Scientist: The target is a bacterial DUF4253 domain-containing protein: MAEARNQDPFALIREAQTNGANFDLDTDAIIARLTQWQSLCSFRVVRAEYDTVEIEFDTLPKDQDAFARELYEFCPDLVDQGTGCMAELLELAEESGQPIAPETQKLIEGVDFEDENYGIEILKREVEQGKKVTLWWD

The starting minibinder is: QQSRRRRRRSLRRLASILRRLLGKMSKDAAEFARRFIRRLEERLRRGSSSSSELSAAREFFREFARRFPRRQRRQVYRIFALVKAFLRANQ

Here is the predicted structure of the unmutated complex.
């Protein structure tokens, strides 16, 4: 039983029945996409909840720009509710007097916020630097 | 007194940012979102709780998703994320 479970890299996702219903993604569709990623890199699913999958990468895909675009297409919240809001989040933090975390300062260094795709660039940096991503569909 | 002034400035900045996002939406979507923003501002000025406002924001997001196609939802996602960030910072 333990060995069979260790041979299913997506057991946590199946047990949680993770889905992105608001984005027309069921559990099988998520698993199918992650199965395709197995040809690009090595990774482990380390946590899964009903709307969340946390992945740790052991190797990263060769083309990081393409992978960041793939991540955005698959899980729009990463950018649309996350890294793509960075300009506005920084405005709010400045107005409220909140310091910017050192890890955030590292991610945004040299970023061109006039580039409409800056959120994809920041997402790429998060994956490259952290070797992990938390997918969520809210 | 000083934290109250900071909160009021942050709310004005939040409202300004949210209204800029409306300019990037279709007329119907912007009108739907404008009503939410107006009520959000009013409730926060009256001291509404963060948990109450998070619930209202989720309901708005779900109702928007039922009415508008997926491709029109990007700015509402940003509205939701910004409201969450504001409420977290001003608990």
């Amino acid at each position: 039983m333990a060995e069979a479970r260790n041979q299913d890299p997506f057991a946590l996702i199946r047990e949680a029945q993770t889905n992105g219903a608001n984005f027309d993604l069921d559990t099988d569709a998520i698993i199918a996409r992650l199965t395709q990623w197995q040809s690009l890199c090595s990774f482990r699913v380390v946590r899964a909840e009903y709307d969340t999958v946390e992945i740790e990468f052991d190797t990263l895909p060769k083309d990081q720009d393409a992978f960041a675009r793939e991540l955005y297409e698959f899980c729009p919240d990463l950018v649309d509710q996350g890294t793509g809001c960075m300009a506005e989040l920084l405005e709010l933090a400045e107005e409220s007097g909140q310091p910017i975390a050192p890890e955030t300062q590292k991610l945004i260094e040299g970023v061109d916020f006039e580039d409409e795709n800056y959120g994809i660039e920041i997402l790429k940096r998060e994956v490259e630097q952290g070797k992990k991503v938390t997918l969520w569909w809210d | 007194q000083q934290s109250r002034r900071r909160r009021r400035r942050s709310l004005r900045r939040l409202a300004s940012i949210l209204r800029r996002l409306l300019g990037k939406m279709s007329k119907d979507a912007a009108e739907f979102a404008r009503r939410f923003i107006r009520r959000l501002e009013e409730r926060l000025r009256r001291g509404s709780s963060s948990s109450s406002e998070l619930s209202a924001a989720r309901e708005f997001f779900r109702e928007f998703a039922r009415r508008f196609p997926r491709r029109q939802r990007r700015q509402v996602y940003r509205i939701f994320a910004l409201v969450k960030a504001f409420l977290r910072a001003n608990q």

Where do they meet?

Colleague: Binder helices 1 and 4 lie against a mostly helical target surface, where Leu89 and Leu92 sit among acidic residues such as Asp80, Glu88, Glu91 and Glu95. Nearby are the target's Gln81 and, in a loop, Asp138. All structures and binding effects here come from computation, not measurement.

Scientist: Does isoleucine in place of the binder's Arg58 undermine the starting design?

Colleague: Yes, predicted binding falls sharply. Arg58, on helix 3, forms a salt bridge with the target's Asp138. Isoleucine cannot pair with a charge, which may be why no reliable complex emerges.

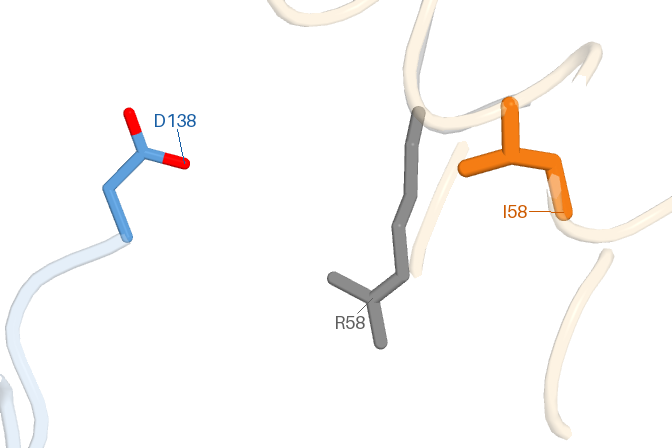
Isoleucine in place of Arg58 near Asp138, with the old side chain gray, the new one orange and target residues blue. In every panel, a dashed line is a polar contact in that particular model; only those that persist from model to model count as bonds in the text.

Scientist: Would lysine in place of Arg13 and isoleucine in place of Leu21, both on helix 1, help or hurt?

Colleague: They help, by prediction, and this becomes the parent. Arg13 pairs with the target's Glu91 and Glu95. Lysine keeps the Glu91 bridge and lies against Glu91, Leu92 and Glu95. Leu21 grazes the target's Glu88, while isoleucine makes no lasting contact. Neither change can be credited alone.

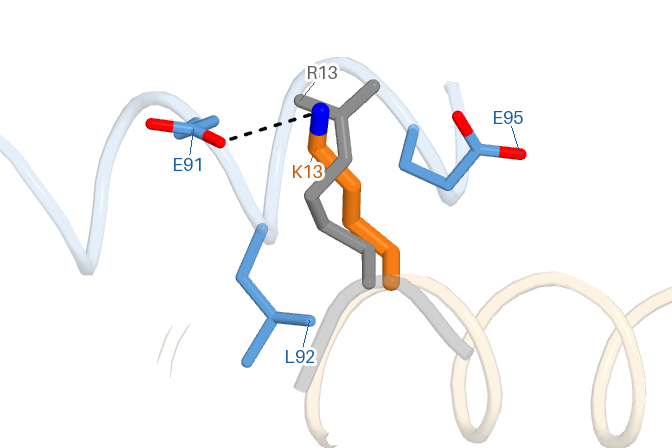
Lysine in place of Arg13, with the target's Glu91, Leu92 and Glu95.

Scientist: Would you keep or drop histidine in place of Arg9, with leucine in place of Phe61?

Colleague: Either way; predicted binding hardly shifts, so the parent stays. Helix 1 trades a salt bridge to the target's Glu95 for a faint touch, and helix 3 stops brushing its Gln81 and Asp138. Those contacts seem dispensable.

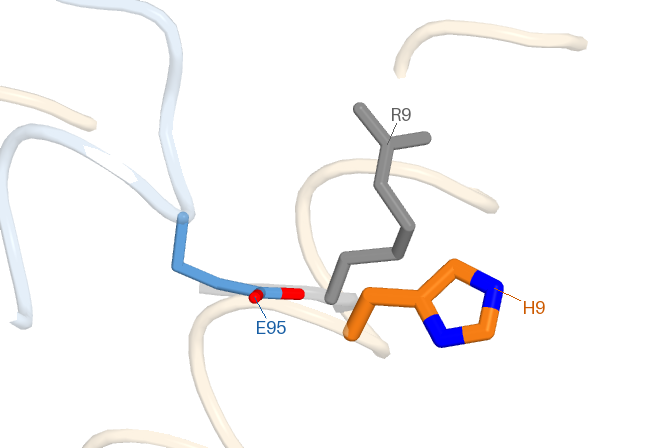
Histidine in place of Arg9, with the target's Glu95.

Scientist: With leucine in place of Lys84, the design binds about as well as the parent. True or false?

Colleague: False; it is predicted to bind far worse. From helix 4, Lys84 hydrogen-bonds to the target's Gln81 and bridges to Asp138. Leucine's side chain can do neither, and the binder finds no convincing placement.

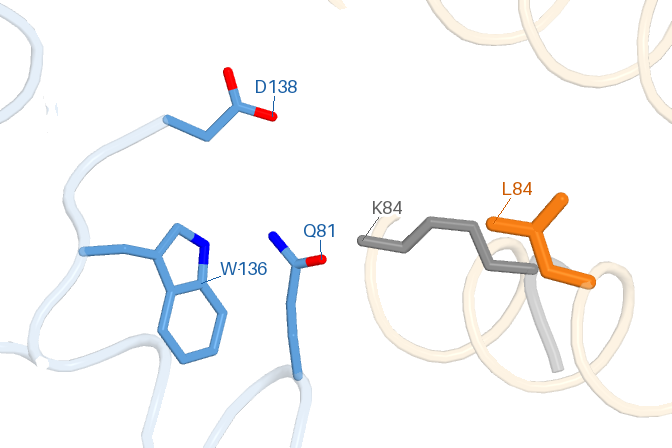
Leucine in place of Lys84, with the target's Gln81, Trp136 and Asp138.

Scientist: Does isoleucine in place of the binder's Phe80 undermine the parent?

Colleague: Yes, modelled binding weakens. This helix 4 ring only skims the target's Gln81 and Asp138, and isoleucine loses even that. Contacts appear with the target's Ser96 and Gln98, but binder Arg9 and Arg58 lose their salt bridges, and Ala81 its packing.

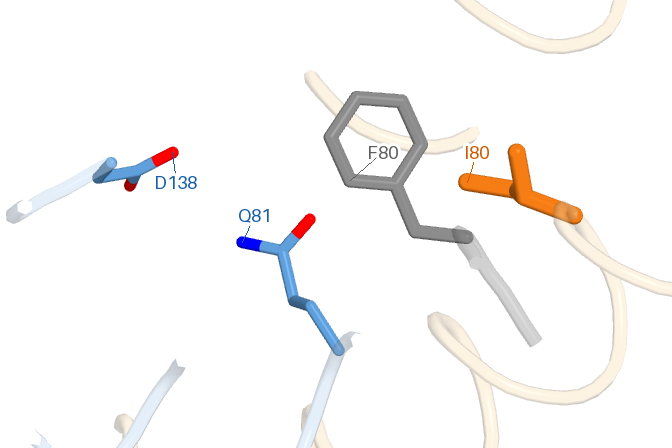
Isoleucine in place of Phe80, with the target's Gln81 and Asp138.

Scientist: Would leucine in place of that same Phe80 help or hurt?

Colleague: It is expected to hurt. Leucine actually rests against the target's Gln81 more than phenylalanine does, so contacts don't explain this. Perhaps the ring supports the binder's own fold.

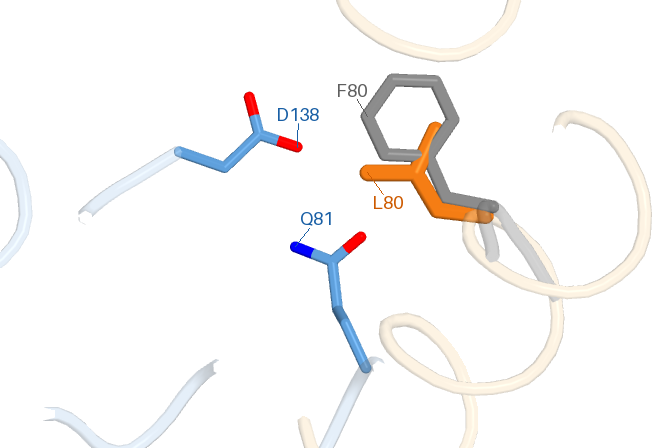
Leucine in place of Phe80, with the target's Gln81 and Asp138.

Scientist: Keep or drop tryptophan in place of Lys84?

Colleague: Drop it; predicted binding suffers badly, with no dependable pose. A bulky, neutral ring is probably a poor substitute for the flexible amine that reaches the target's Gln81 and Asp138.

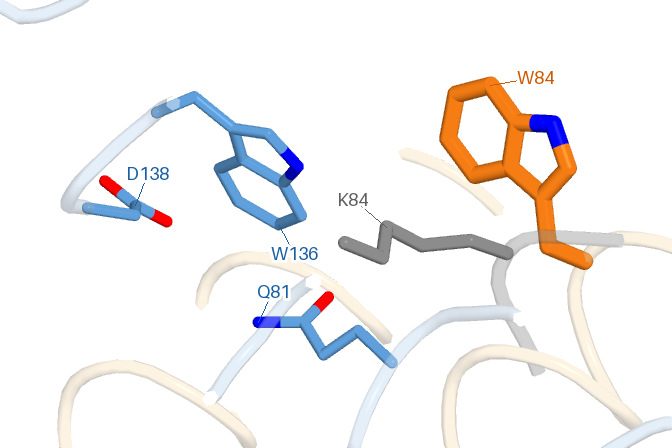
Tryptophan in place of Lys84, with the target's Gln81, Trp136 and Asp138.

Scientist: Leucine in place of the binder's Ala81 leaves binding about equal. True or false?

Colleague: False; the prediction is much worse. Ala81, on helix 4, sits against the target's Gln81. With leucine no credible complex forms, suggesting there is little room beyond a methyl group.

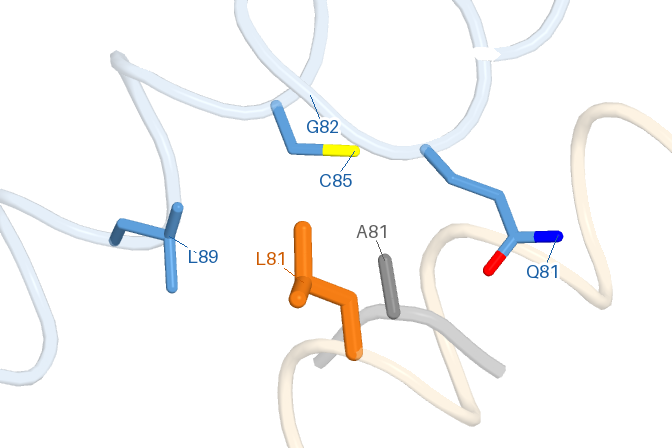
Leucine in place of Ala81, with the target's Gln81, Gly82, Cys85 and Leu89.

Scientist: Does phenylalanine in place of Ala89 undermine what the parent does well?

Colleague: No, it improves predicted binding and becomes the parent. Near the end of helix 4, alanine scarcely reaches the target's Gln98. Phenylalanine covers Leu92, Ala93, Ser96 and Gln98, with a backbone hydrogen bond to Gln98, so it likely buries unused surface. Binder Ser10 and Asn90 also gain hydrogen bonds to Ser96, and binder Phe86 meets Leu92 as Ile17 leaves it.

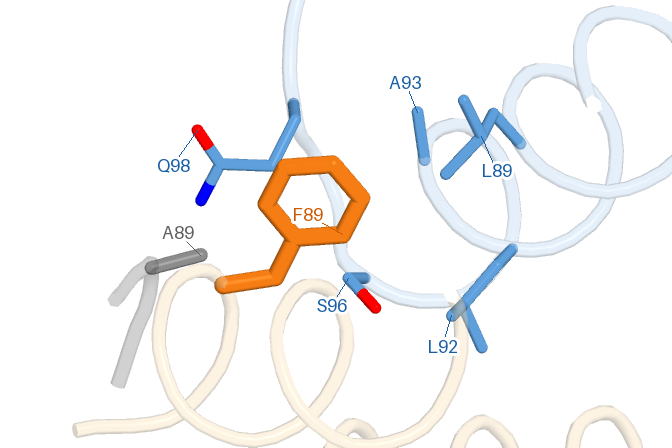
Phenylalanine in place of Ala89, with the target's Leu89, Leu92, Ala93, Ser96 and Gln98.

Scientist: Would phenylalanine in place of Leu14, with alanine back in place of Phe89, help or hurt?

Colleague: Hurt, and heavily, the prediction says. Position 14 on helix 1 touches the target's Leu92 either way, but alanine gives up the ring's contacts, and the hydrogen bonds to the target's Ser96 vanish. Losing Phe89 probably matters, though Phe14 may add to the damage.

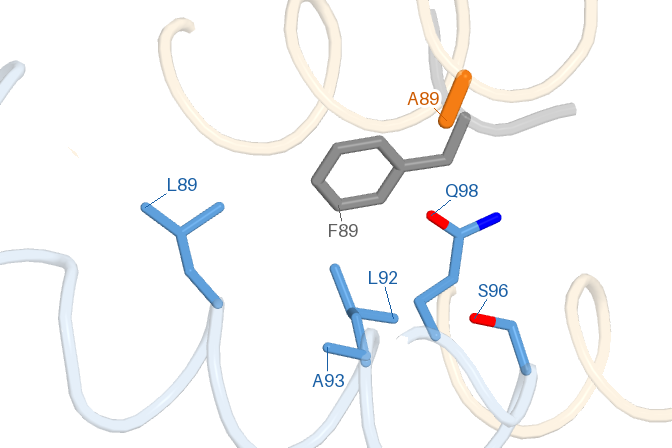
Alanine in place of Phe89, with the target's Leu89, Leu92, Ala93, Ser96 and Gln98.

Scientist: Keep or drop aspartate in place of Ser10, on helix 1?

Colleague: Drop it; computed binding declines. Serine hydrogen-bonds to the target's Ser96, which aspartate hardly touches. Binder Arg9 also loses its bridge to the target's Glu95, whose negative charge may repel the new acid.

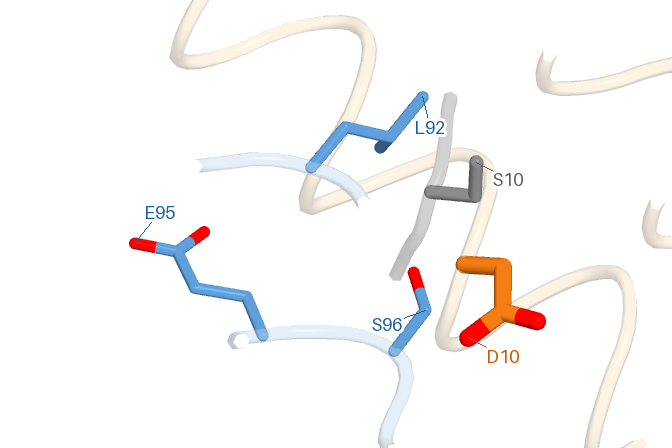
Aspartate in place of Ser10, with the target's Leu92, Glu95 and Ser96.

Scientist: Isoleucine in place of Leu14, plus tryptophan in place of Arg78, matches the parent. True or false?

Colleague: False; predicted binding is far poorer, and no pose is trustworthy. Leu14 contacts the target's Leu92, while Arg78, on helix 4, lies on its Cys85 and hydrogen-bonds to the Gly84 backbone. Altered branching, added bulk or lost charge could each be responsible.

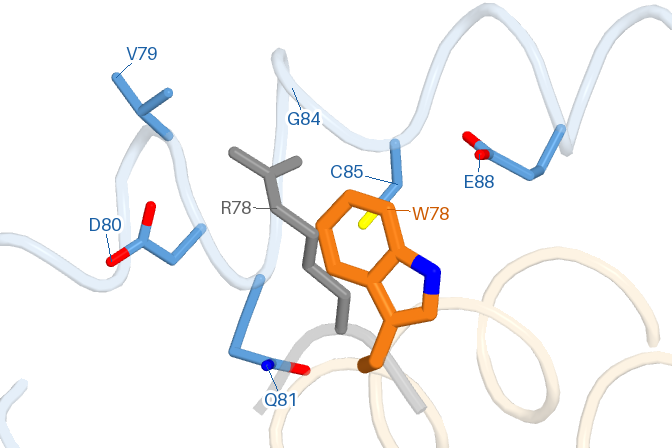
Tryptophan in place of Arg78, with target residues including Gln81, Gly84, Cys85 and Glu88.

Scientist: Does proline in place of Lys84 undermine the parent?

Colleague: Yes, severely, in the model. The links to the target's Gln81 and Asp138 disappear, the binder shifts, and helix 1 loses contacts with the target's Glu95 and Ser96. Like leucine and tryptophan, proline lacks lysine's amine, and it may also distort the helix.

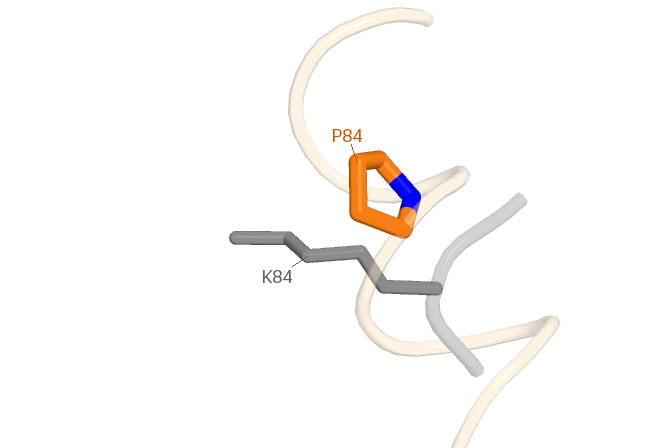
Proline in place of Lys84, with the old binder laid onto the new pose and no target residue near enough to draw.

Scientist: Would leucine in place of Ser10 help or hurt?

Colleague: It is predicted to hurt greatly. Leucine contacts the target's Leu92, Glu95 and Ser96 but forfeits serine's hydrogen bond. Binder Tyr77 and Ala81 lose packing too, so the extra bulk may unsettle the wider fit.

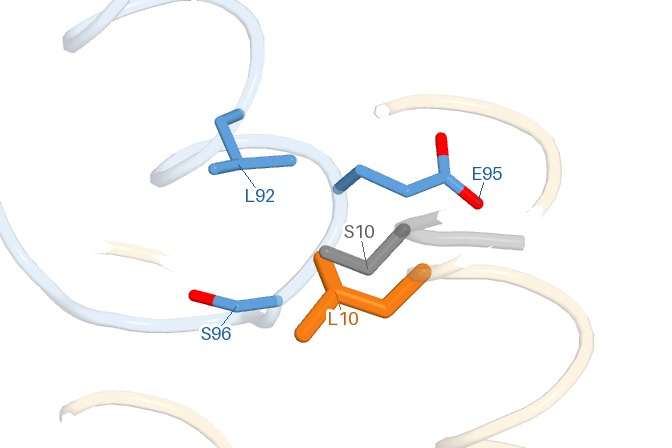
Leucine in place of Ser10, with the target's Leu92, Glu95 and Ser96.

Scientist: Keep or drop lysine in place of Tyr77, on helix 4?

Colleague: Keep it; predicted binding improves, making this the parent. Tyrosine rests on the target's Phe23, Asp80 and Gln81. Lysine retains Gln81, bridges to the target's Asp77 and hydrogen-bonds to the Asp138 backbone. Positive charge seems to suit this acidic patch. Binder Lys84 loses its Asp138 bridge, so that bridge alone may not explain its importance.

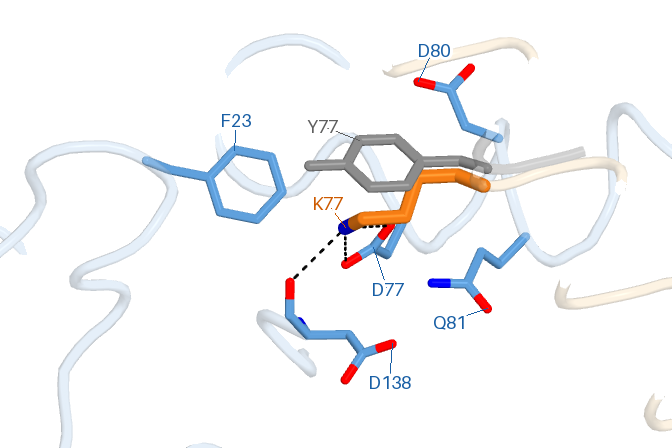
Lysine in place of Tyr77, with the target's Phe23, Asp77, Asp80, Gln81 and Asp138.

Scientist: With glutamate in place of Ser10, binding stays about equal. True or false?

Colleague: False; it is predicted to be weaker. Glutamate lies against the target's Glu95 and Ser96 without serine's hydrogen bond, and binder Phe89 loses its backbone bond to the target's Gln98. All the replacements here suggest a preference for a small hydroxyl-bearing side chain.

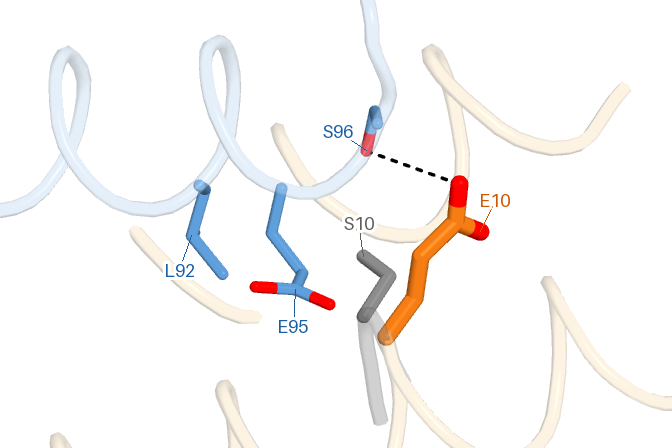
Glutamate in place of Ser10, with the target's Leu92, Glu95 and Ser96.

Scientist: Which design is best overall?

Colleague: The one carrying Lys13, Ile21, Lys77 and Phe89, predicted to bind far better than the start, with a confidently modelled interface: QQSRRRRRRSLRKLASILRRILGKMSKDAAEFARRFIRRLEERLRRGSSSSSELSAAREFFREFARRFPRRQRRQVKRIFALVKAFLRFNQ

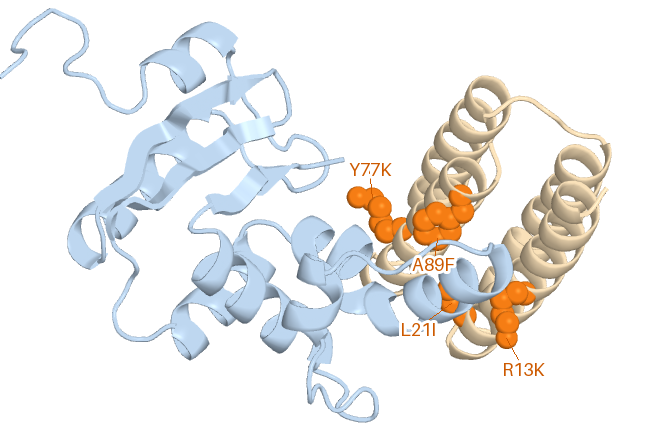
The final complex, target pale blue and binder pale orange, with side chains that differ from the start as orange spheres.

Scientist: So what does this target want from a binder?

Colleague: The predictions favor positive charges facing its acidic residues: binder Lys13 and Arg20 at Glu91, Arg74 at Asp80, Lys77 at Asp77 and Arg78 at Glu88. They favor hydrophobic cover for the target's Leu89 and Leu92, from binder Leu14, Leu82, Phe86 and especially Phe89. On the binder, they also favor keeping Lys84 for its polar reach, along with Arg58 and Phe80, and leaving Ser10 and Ala81 small. They argue against acids or bulk at position 10, a larger side chain at 81, and nonpolar replacements at 58 or 84.